# An antibody Fv against a Bacillaceae post-transcriptional regulator

The starting design was an antibody Fv that sat across a mostly helical face of its target, a post-transcriptional regulator from Bacillaceae.

Target: MKTNHPYDSFRQHVSPALQVKLDEIQFYGYGNVKEDEFWSFLTKKKWKKPKEDVKLFEIIEDIMAVKAGEYINYSTVEALRGSDLSISEEDMKSLFK

Starting design: VH: QVQLQESGPGLVKPSETLSLTCTVSGFSMKEQLLHWVRQAPGKGLEWLGVILFSGYAKYNTPFTSRLTISVDTSKNQFSLKLSSVTAADTAVYYCARQYETAFDHWGQGTLVTVSS VL: EIVLTQSPDFQSVTPKEKVTITCRASQSVGLILHWYQQKPDQSPKLLIKHASELASGIPSRFSGSGSGTDFTLTINSLEAEDAATYYCQQSYSFPLTFGQGTKLEIK

Predicted complex (target, then binder):
């Protein structure tokens, strides 16, 4: 995943928190959420203005504070921006359920 | 303070186009999904469609041939046009904001009556 | 299209009693099911999101439960101002859909 973000160096260190949050979001029934896509959400949406002196615990707190509905809303917006593909995904969900 | 308010004519003649505008304040349209929902008198709620600030819209299936939703981000507005209206289109029309998948704020609603 | 069927359509209830309203989805919506209250001549108001999360400012006598296809809205100790129509709504997939509504009246 192409994120060129100052917090990228912390990603390995917060992997357990990422997994906990990914499991929470998946519990809402909204498909499989890939770690790369969730990290992209964090860097593009939550960390638009990164701190230079950020601490590890602050990044963990931000990850744990993400609500599943917030991410699901973001994912829906991104799917709609993906023109024909997002329409196809909605139709495919209807057909396969 | 999040606010949505519908405006437009309350009376529309059959076969003409119903046109409404929702003016929003207290939040950025860039971050939200914006919807139109209607309710015929004495009936339930019916989802019409959704729009992104970019202009992409998705419509409920029965309305795809008649409904256009558009956005004017410079005026903090999004609009609804429903063509070829009949008495069946008489309803209270609401605009609503989707936040964390739910409609957390709704406009006041505006009654549109289709009558000659 | 996911059909939401509420039960009952109408209920006349005594103040202080417990009220239960159900919503059944024609296919799973996970937890992405919301409840709204609508009083006469007013806009709908979000009560509960994601099946069980109470919306800001909503009294604790309201609660929700369920997942997948079967959901319940509960009002513990009904109050007079709770006379309204209640709707469930899913945001799991497009098109977004509402239940047909449940009207509560006070005896």
């Amino acid at each position: 995943m192409k994120t060129n973000h100052p917090y990228d160096s912390f990603r390995q260190h917060v992997s357990p928190a990422l997994q906990v949050k990914l499991d929470e979001i998946q519990f809402y029934g909204y498909g499989n959420v890939k770690e790369d896509e969730f990290w992209s959400f964090l860097t593009k949406k939550k960390w638009k203005k990164p701190k230079e002196d950020v601490k590890l615990f602050e990044i963990i707190e931000d990850i744990m504070a993400v609500k599943a509905g917030e991410y699901i809303n973001y994912s829906t917006v991104e799917a709609l921006r993906g023109s024909d593909l997002s329409i196809s995904e909605e139709d495919m969900k209807s057909l396969f359920k | 303070q999040v606010q949505l308010q519908e405006s437009g004519p309350g009376l529309v003649k059959p076969s003409e186009t119903l046109s409404l505008t929702c003016t929003v304040s207290g939040f950025s349209m860039k971050e939200q999904l914006l919807h139109w929902v209607r309710q015929a008198p004495g009936k339930g709620l019916e989802w019409l469609g959704v729009i992104l600030f970019s202009g992409y819209a998705k419509y409920n299936t029965p309305f795809t041939s008649r409904l256009t939703i558009s956005v004017d981000t410079s005026k903090n507005q999004f609009s609804l046009k429903l063509s070829s209206v009949t008495a069946a289109d008489t309803a209270v029309y609401y605009c609503a904001r989707q936040y964390e998948t739910a409609f957390d704020h709704w406009g006041q609603g505006t009654l549109v009556t289709v009558s000659s | 299209e996911i059909v939401l069927t509420q039960s009952p359509d109408f209920q006349s209830v005594t103040p202080k009693e417990k009220v239960t309203i159900t919503c059944r989805a024609s296919q799973s919506v996970g937890l992405i099911l919301h409840w709204y209250q609508q009083k006469p001549d007013q806009s709908p108001k979000l009560l509960i999101k994601h099946a069980s999360e109470l919306a800001s400012g909503i009294p604790s006598r309201f609660s929700g439960s369920g997942s997948g296809t079967d959901f319940t809205l509960t009002i513990n100790s009904l109050e007079a101002e709770d006379a309204a129509t209640y709707y469930c709504q899913q945001s799991y997939s497009f098109p977004l859909t509402f239940g047909q509504g449940t009207k509560l009246e006070i005896k």

Nothing here was measured: the structures were predicted, and each edit's effect was inferred from a computed score for the interface. Numbering is sequential along each chain; binder residues carry VH or VL, and all others are the target's.

VH L33, VH L52 and VH Y56 covered a largely hydrophobic helical patch made of T76, V77, L80 and R81, with help from VL F94. In CDR-H3, VH Q98 hydrogen-bonded to N73, VH T101 rested on I72, and VH E100 lay against K67, G69 and the like-charged E70. The light chain gathered around Y28, which VL L31 and VL H50 touched and VL E53 hydrogen-bonded.

## CDR-H1 and CDR-H2 around K45, L80 and R81

The first design combined VH E31R with VH Y56E and ranked worse than the start. VH E31 had only grazed K45, K48 and N73, while VH Y56 had leaned on L80. Neither new side chain could be placed with confidence. An arginine near lysines and a carboxylate near a leucine were both plausible liabilities.

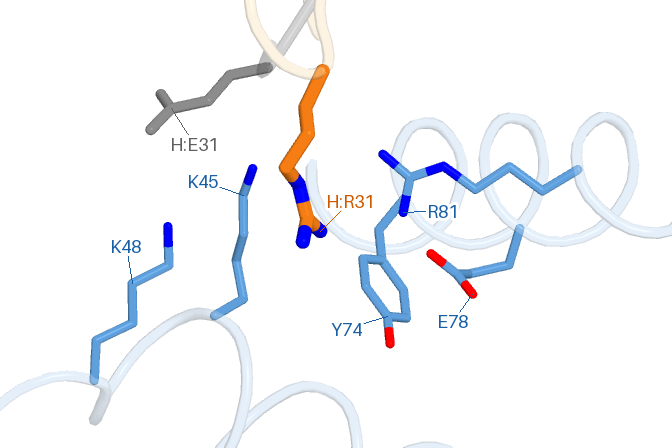
VH E31R, laid onto the earlier pose, with the old side chain gray, the new one orange, and target K45, K48 and R81 among the residues in blue. Dashes in these pictures mark polar contacts in a single prediction; only those that persist from model to model count as bonds in the text.

VH E31D alone was superior by the score and became the running best. Where glutamate had made glancing contact, aspartate formed a salt bridge with K45, and VH Y56 gained a hydrogen bond to S83. The charge was unchanged, so the shorter side chain probably positioned it better.

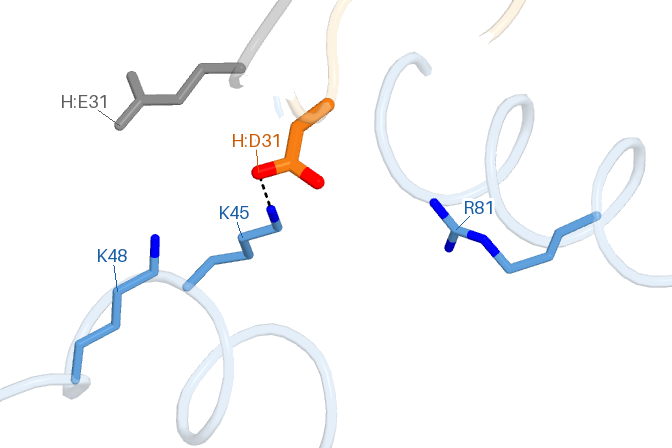
VH E31D with target K45, K48 and R81.

Adding VH F53D in CDR-H2 ranked better again, and the edit was kept. The phenylalanine had found no consistent partner, whereas the aspartate paired with R81, apparently turning an idle position into a useful salt bridge.

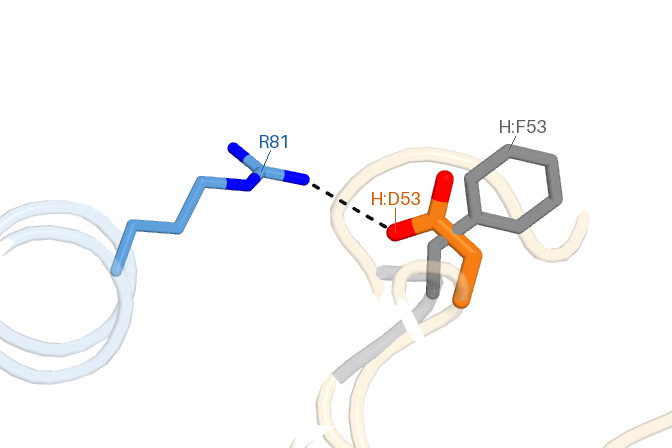
VH F53D beside target R81.

With VH L33T, the design ranked far worse than the running best. Leucine had nestled against T76 and V77; threonine only brushed N73, V77 and L80. VH Q98 also lost its hold on N73, and VH E100 left K67, suggesting that the leucine's bulk helped seat CDR-H3 as well.

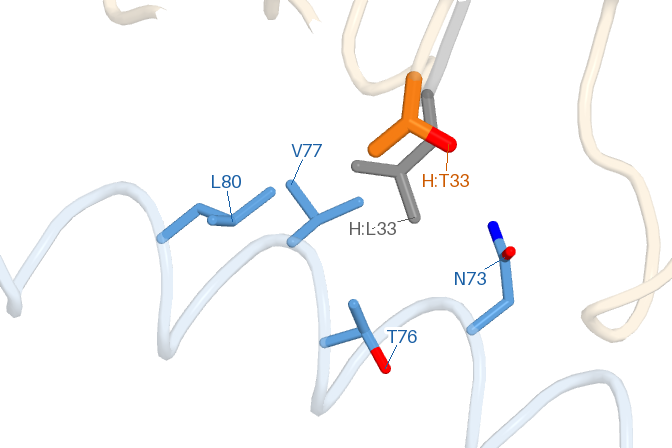
VH L33T with target N73, T76, V77 and L80.

VH Y56F ranked about level and was not adopted. The ring stayed on L80, but the hydrogen bond to S83 and the contact with D84 disappeared. The tyrosine hydroxyl therefore seemed to contribute little.

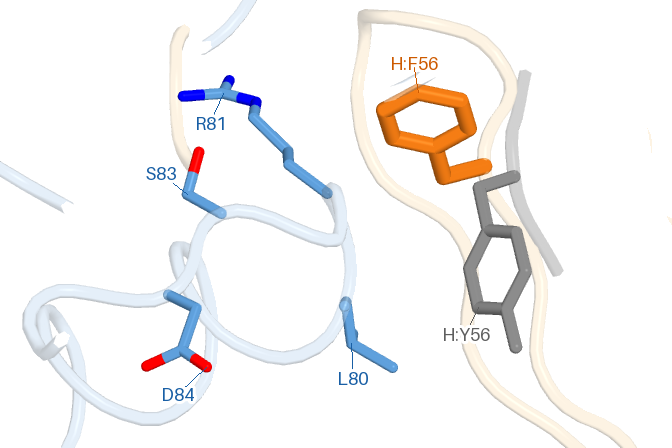
VH Y56F with target L80, R81, S83 and D84.

## The N73 helix and the Y28 patch

A design carrying VH Q98L and VL H50F was inferior by the score. Leucine, with no amide, gave up the glutamine's hydrogen bond and scarcely reached N73. VL F50 kept Y28 and added G69, but the VH T101 backbone bond to N73 and the VH E100 contact with K67 were lost. Poorer bonding to N73 was a likely cost, though the edits were not separated.

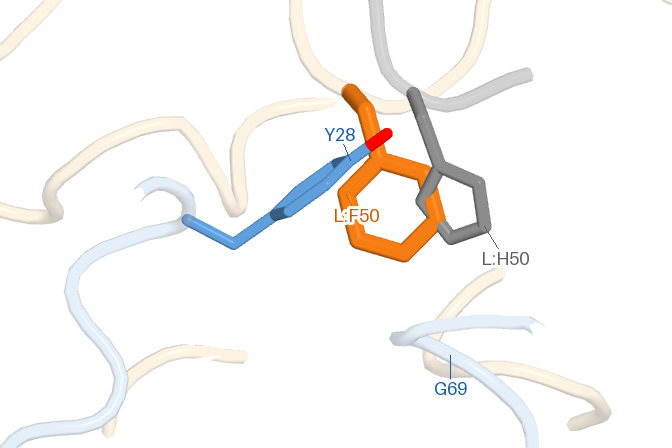
VL H50F with target Y28 and G69.

VH Y56T together with VH Y99N ranked better, and both entered the running best. Threonine retained L80 without the tyrosine's contacts to S83 and D84. VH N99 lightly touched N73, where VH Y99 had made no stable contact. These contacts did not explain the gain or show which edit supplied it.

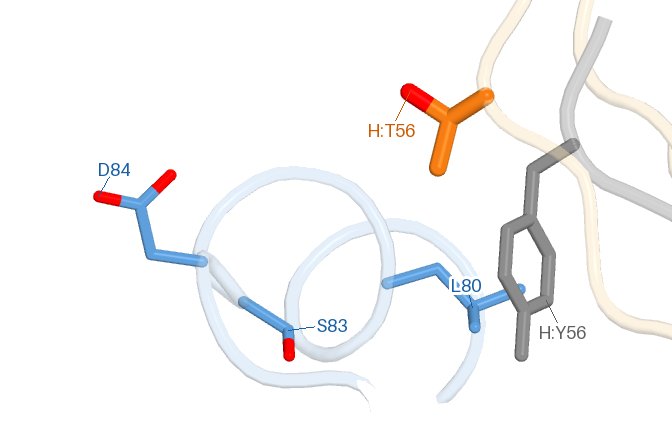
VH Y56T with target L80, S83 and D84.

In CDR-L1, VL L31W ranked worse. Tryptophan preserved the leucine's packing against F27 and Y28 and its main-chain hydrogen bond with Y28, but VL E53 lost its own bond to Y28. The larger side chain may have disturbed the fit around that tyrosine.

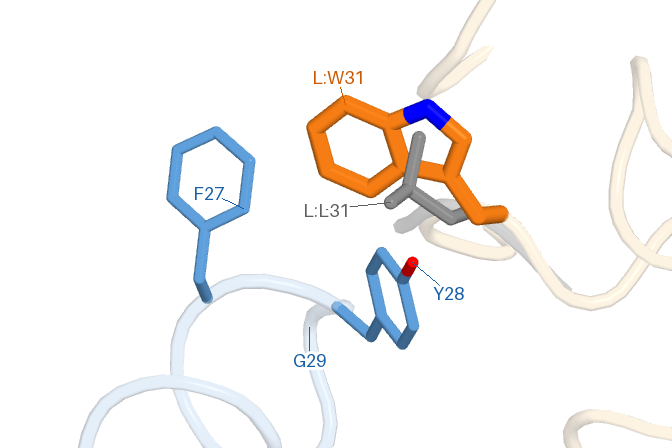
VL L31W with target F27, Y28 and G29.

The pair VH T101G and VL L31I was far inferior by the score. Threonine had touched G69 and I72 and bonded to N73 through its backbone; glycine merely skimmed N73, and VH Q98 lost a hydrogen bond there too. VL I31 held Y28 but missed F27. Both edits removed packing, and glycine may also have loosened CDR-H3.

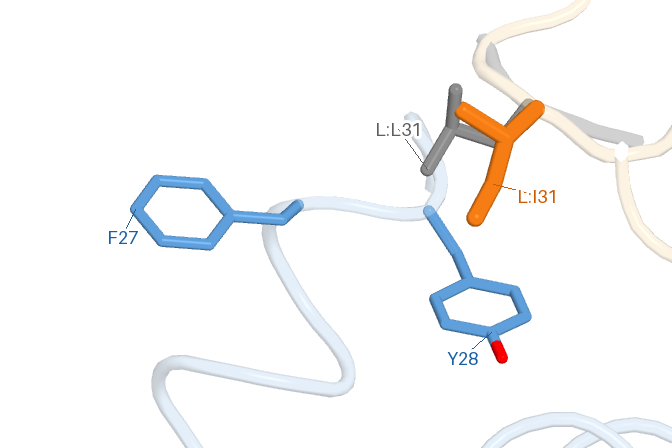
VL L31I with target F27 and Y28.

VH E100D, a one-carbon shortening, ranked worse. Glutamate had lain along K67 and G69. Aspartate kept G69 and hydrogen-bonded to the backbone of G69 and E70, but left K67, which now sat near VL K49. That approach of two positive charges may have outweighed the new bonds.

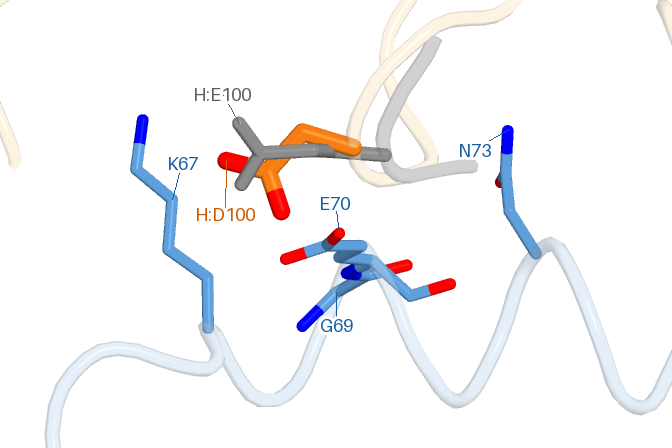
VH E100D with target K67, G69, E70 and N73.

Combining VH L52I with VH T101D proved superior by the score and gave a new running best. Isoleucine added R81 to the leucine's contacts with V77 and L80. Aspartate let go of G69 but retained I72 and the backbone bond to N73. Nearby, VH L33 reached N73, VH E100 traded K67 for E70, and VH Q98 lost its side-chain bond to N73, holding it by the backbone alone. Fuller packing along the helix may have helped, but neither edit could be credited separately.

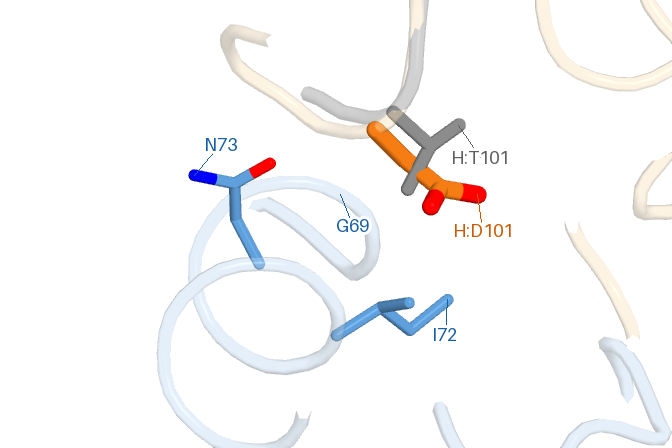
VH T101D with target G69, I72 and N73.

## The flanks at K45, Y28 and D84

Against this running best, VH D31P ranked worse. The aspartate had by now been bridging both K45 and R81. Proline touched K45 and V77 but offered no charge, which supported the idea that this basic flank preferred a short acid.

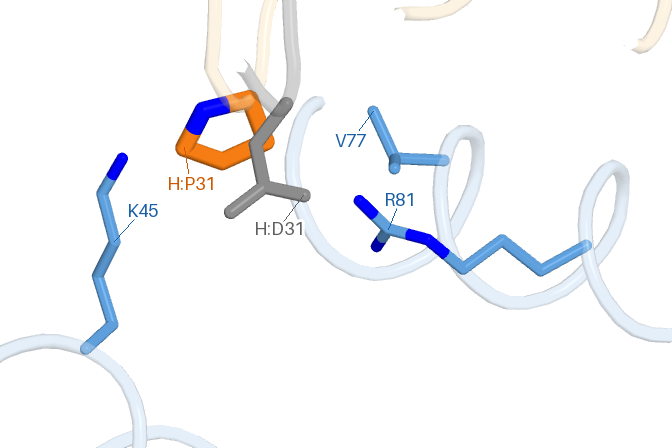
VH D31P with target K45, V77 and R81.

Two adjacent aromatic edits, VL L31F and VL I32F, left the design inferior by the score. VL F31 reproduced the leucine's contacts, while VL F32 lay on G29, Y30 and I72 instead of Y28. As with tryptophan at VL 31, the VL E53 bond to Y28 vanished, hinting that large rings fitted this corner poorly.

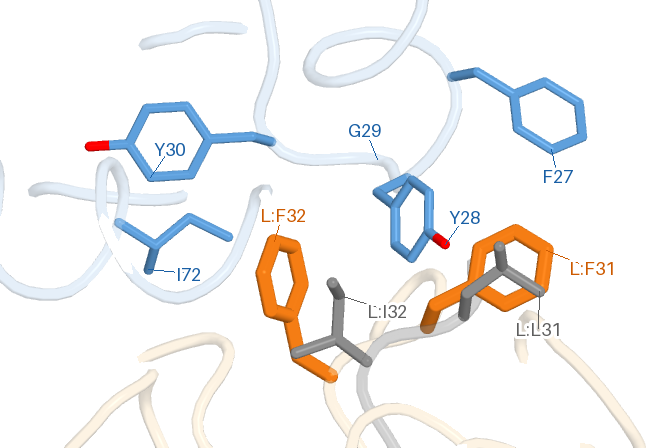
VL L31F and VL I32F with target F27, Y28, G29, Y30 and I72.

VH T56M with VL H50K ranked far worse. Methionine stayed on L80 but lacked the hydrogen bond that threonine had by then formed with D84. Lysine, like histidine, rested on Y28. In CDR-H3, VH D101 exchanged I72 for packing and a hydrogen bond with Y30, and VH E100 lost E70, so the cost may have spread beyond the edited sites.

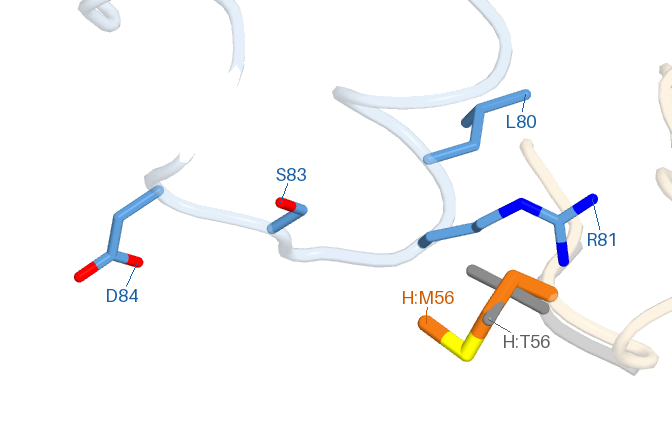
VH T56M with target L80, R81, S83 and D84.

## The centre of the site around I72 and N73

The design with VH L33F and VH Q98R was far inferior by the score. Phenylalanine added L80 to the leucine's contacts, but arginine lost the backbone bond to N73 and hardly touched it. The pose shifted: VH D31 gained a backbone bond to N73, while VH D101 abandoned I72 and N73 for Y30. Two larger side chains may have been too much for this part of the helix.

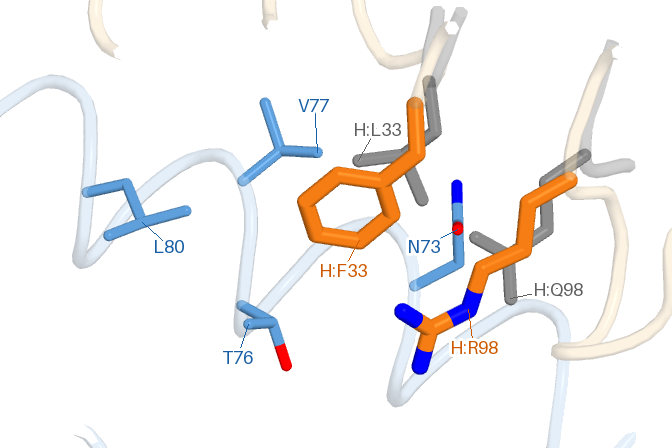
VH L33F and VH Q98R with target N73, T76, V77 and L80.

Pairing VH T56Y with VH Q98M also ranked far worse. Tyrosine covered L80 and R81 but gave up the D84 hydrogen bond, and methionine maintained the backbone bond to N73. Again VH D101 left I72 for Y30 and VH E100 lost E70, suggesting that the backbone bond alone could not keep CDR-H3 seated.

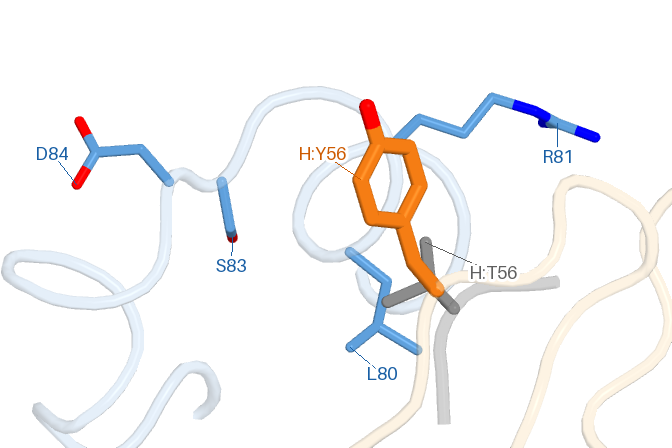
VH T56Y with target L80, R81, S83 and D84.

VH I52L plus VH Q98D came out far inferior by the score. Leucine held V77 and R81 but not L80, and aspartate made only faint contact with N73 in place of the backbone bond. VH L33, VH E100 and VH D101 lost packing on N73, E70 and I72, respectively. Since leucine had served at VH 52 earlier, the aspartate was the likelier cause, though it was never tried alone.

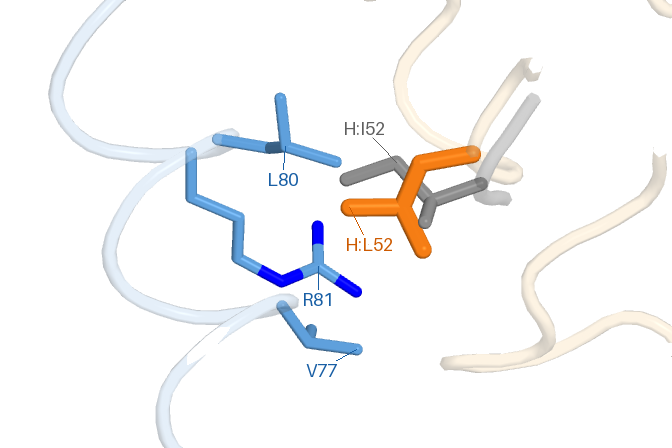
VH I52L with target V77, L80 and R81.

On its own, VL H50N in CDR-L2 ranked worse. Asparagine still met Y28, and VL Y92 gained a bond to the G29 backbone, yet VH L33 and VH Q98 lost their contacts with N73. The histidine ring may have helped set how the whole Fv sat.

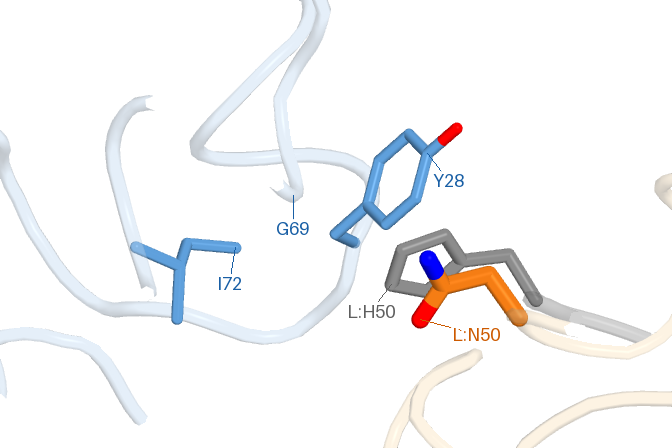
VL H50N with target Y28, G69 and I72.

## The whole interface

The best design overall was the one completed by VH L52I and VH T101D, which also carried VH E31D, VH F53D, VH Y56T and VH Y99N, with VL unchanged. It ranked far better than the start, and its interface was predicted with confidence.

Final design: VH: QVQLQESGPGLVKPSETLSLTCTVSGFSMKDQLLHWVRQAPGKGLEWLGVIIDSGTAKYNTPFTSRLTISVDTSKNQFSLKLSSVTAADTAVYYCARQNEDAFDHWGQGTLVTVSS VL: EIVLTQSPDFQSVTPKEKVTITCRASQSVGLILHWYQQKPDQSPKLLIKHASELASGIPSRFSGSGSGTDFTLTINSLEAEDAATYYCQQSYSFPLTFGQGTKLEIK

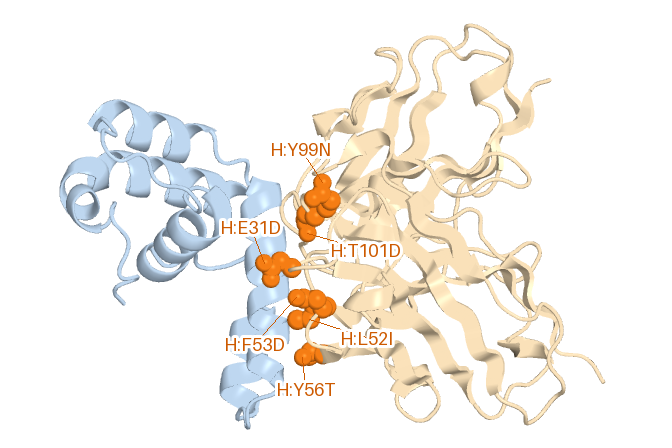
The final complex, with the target pale blue, the binder pale orange and the side chains that differ from the start as orange spheres.

The predictions favored short acids at VH 31 and VH 53, facing K45 and R81; these were the gains traceable to single edits. Along T76, V77 and L80 they favored medium aliphatic side chains, leucine at VH 33 and isoleucine at VH 52, with threonine at VH 56 reaching D84. The preferred CDR-H3 had VH Q98, VH N99, VH E100 and VH D101 along the stretch from G69 to N73. The choices at VH 52, VH 56, VH 99 and VH 101 rested on paired edits. Around Y28, the predictions favored keeping aliphatic VL L31 and VL I32, the VL H50 ring and the hydrogen bond from VL E53.

They disfavored a small polar residue at VH 33, losing the acid at VH 31, shortening VH E100 and putting large rings at VL 31. Every design that replaced VH Q98 ranked worse, as did the one with glycine at VH 101, though always alongside another edit. The largest predicted setbacks all came with CDR-H3 losing contact with I72 or N73.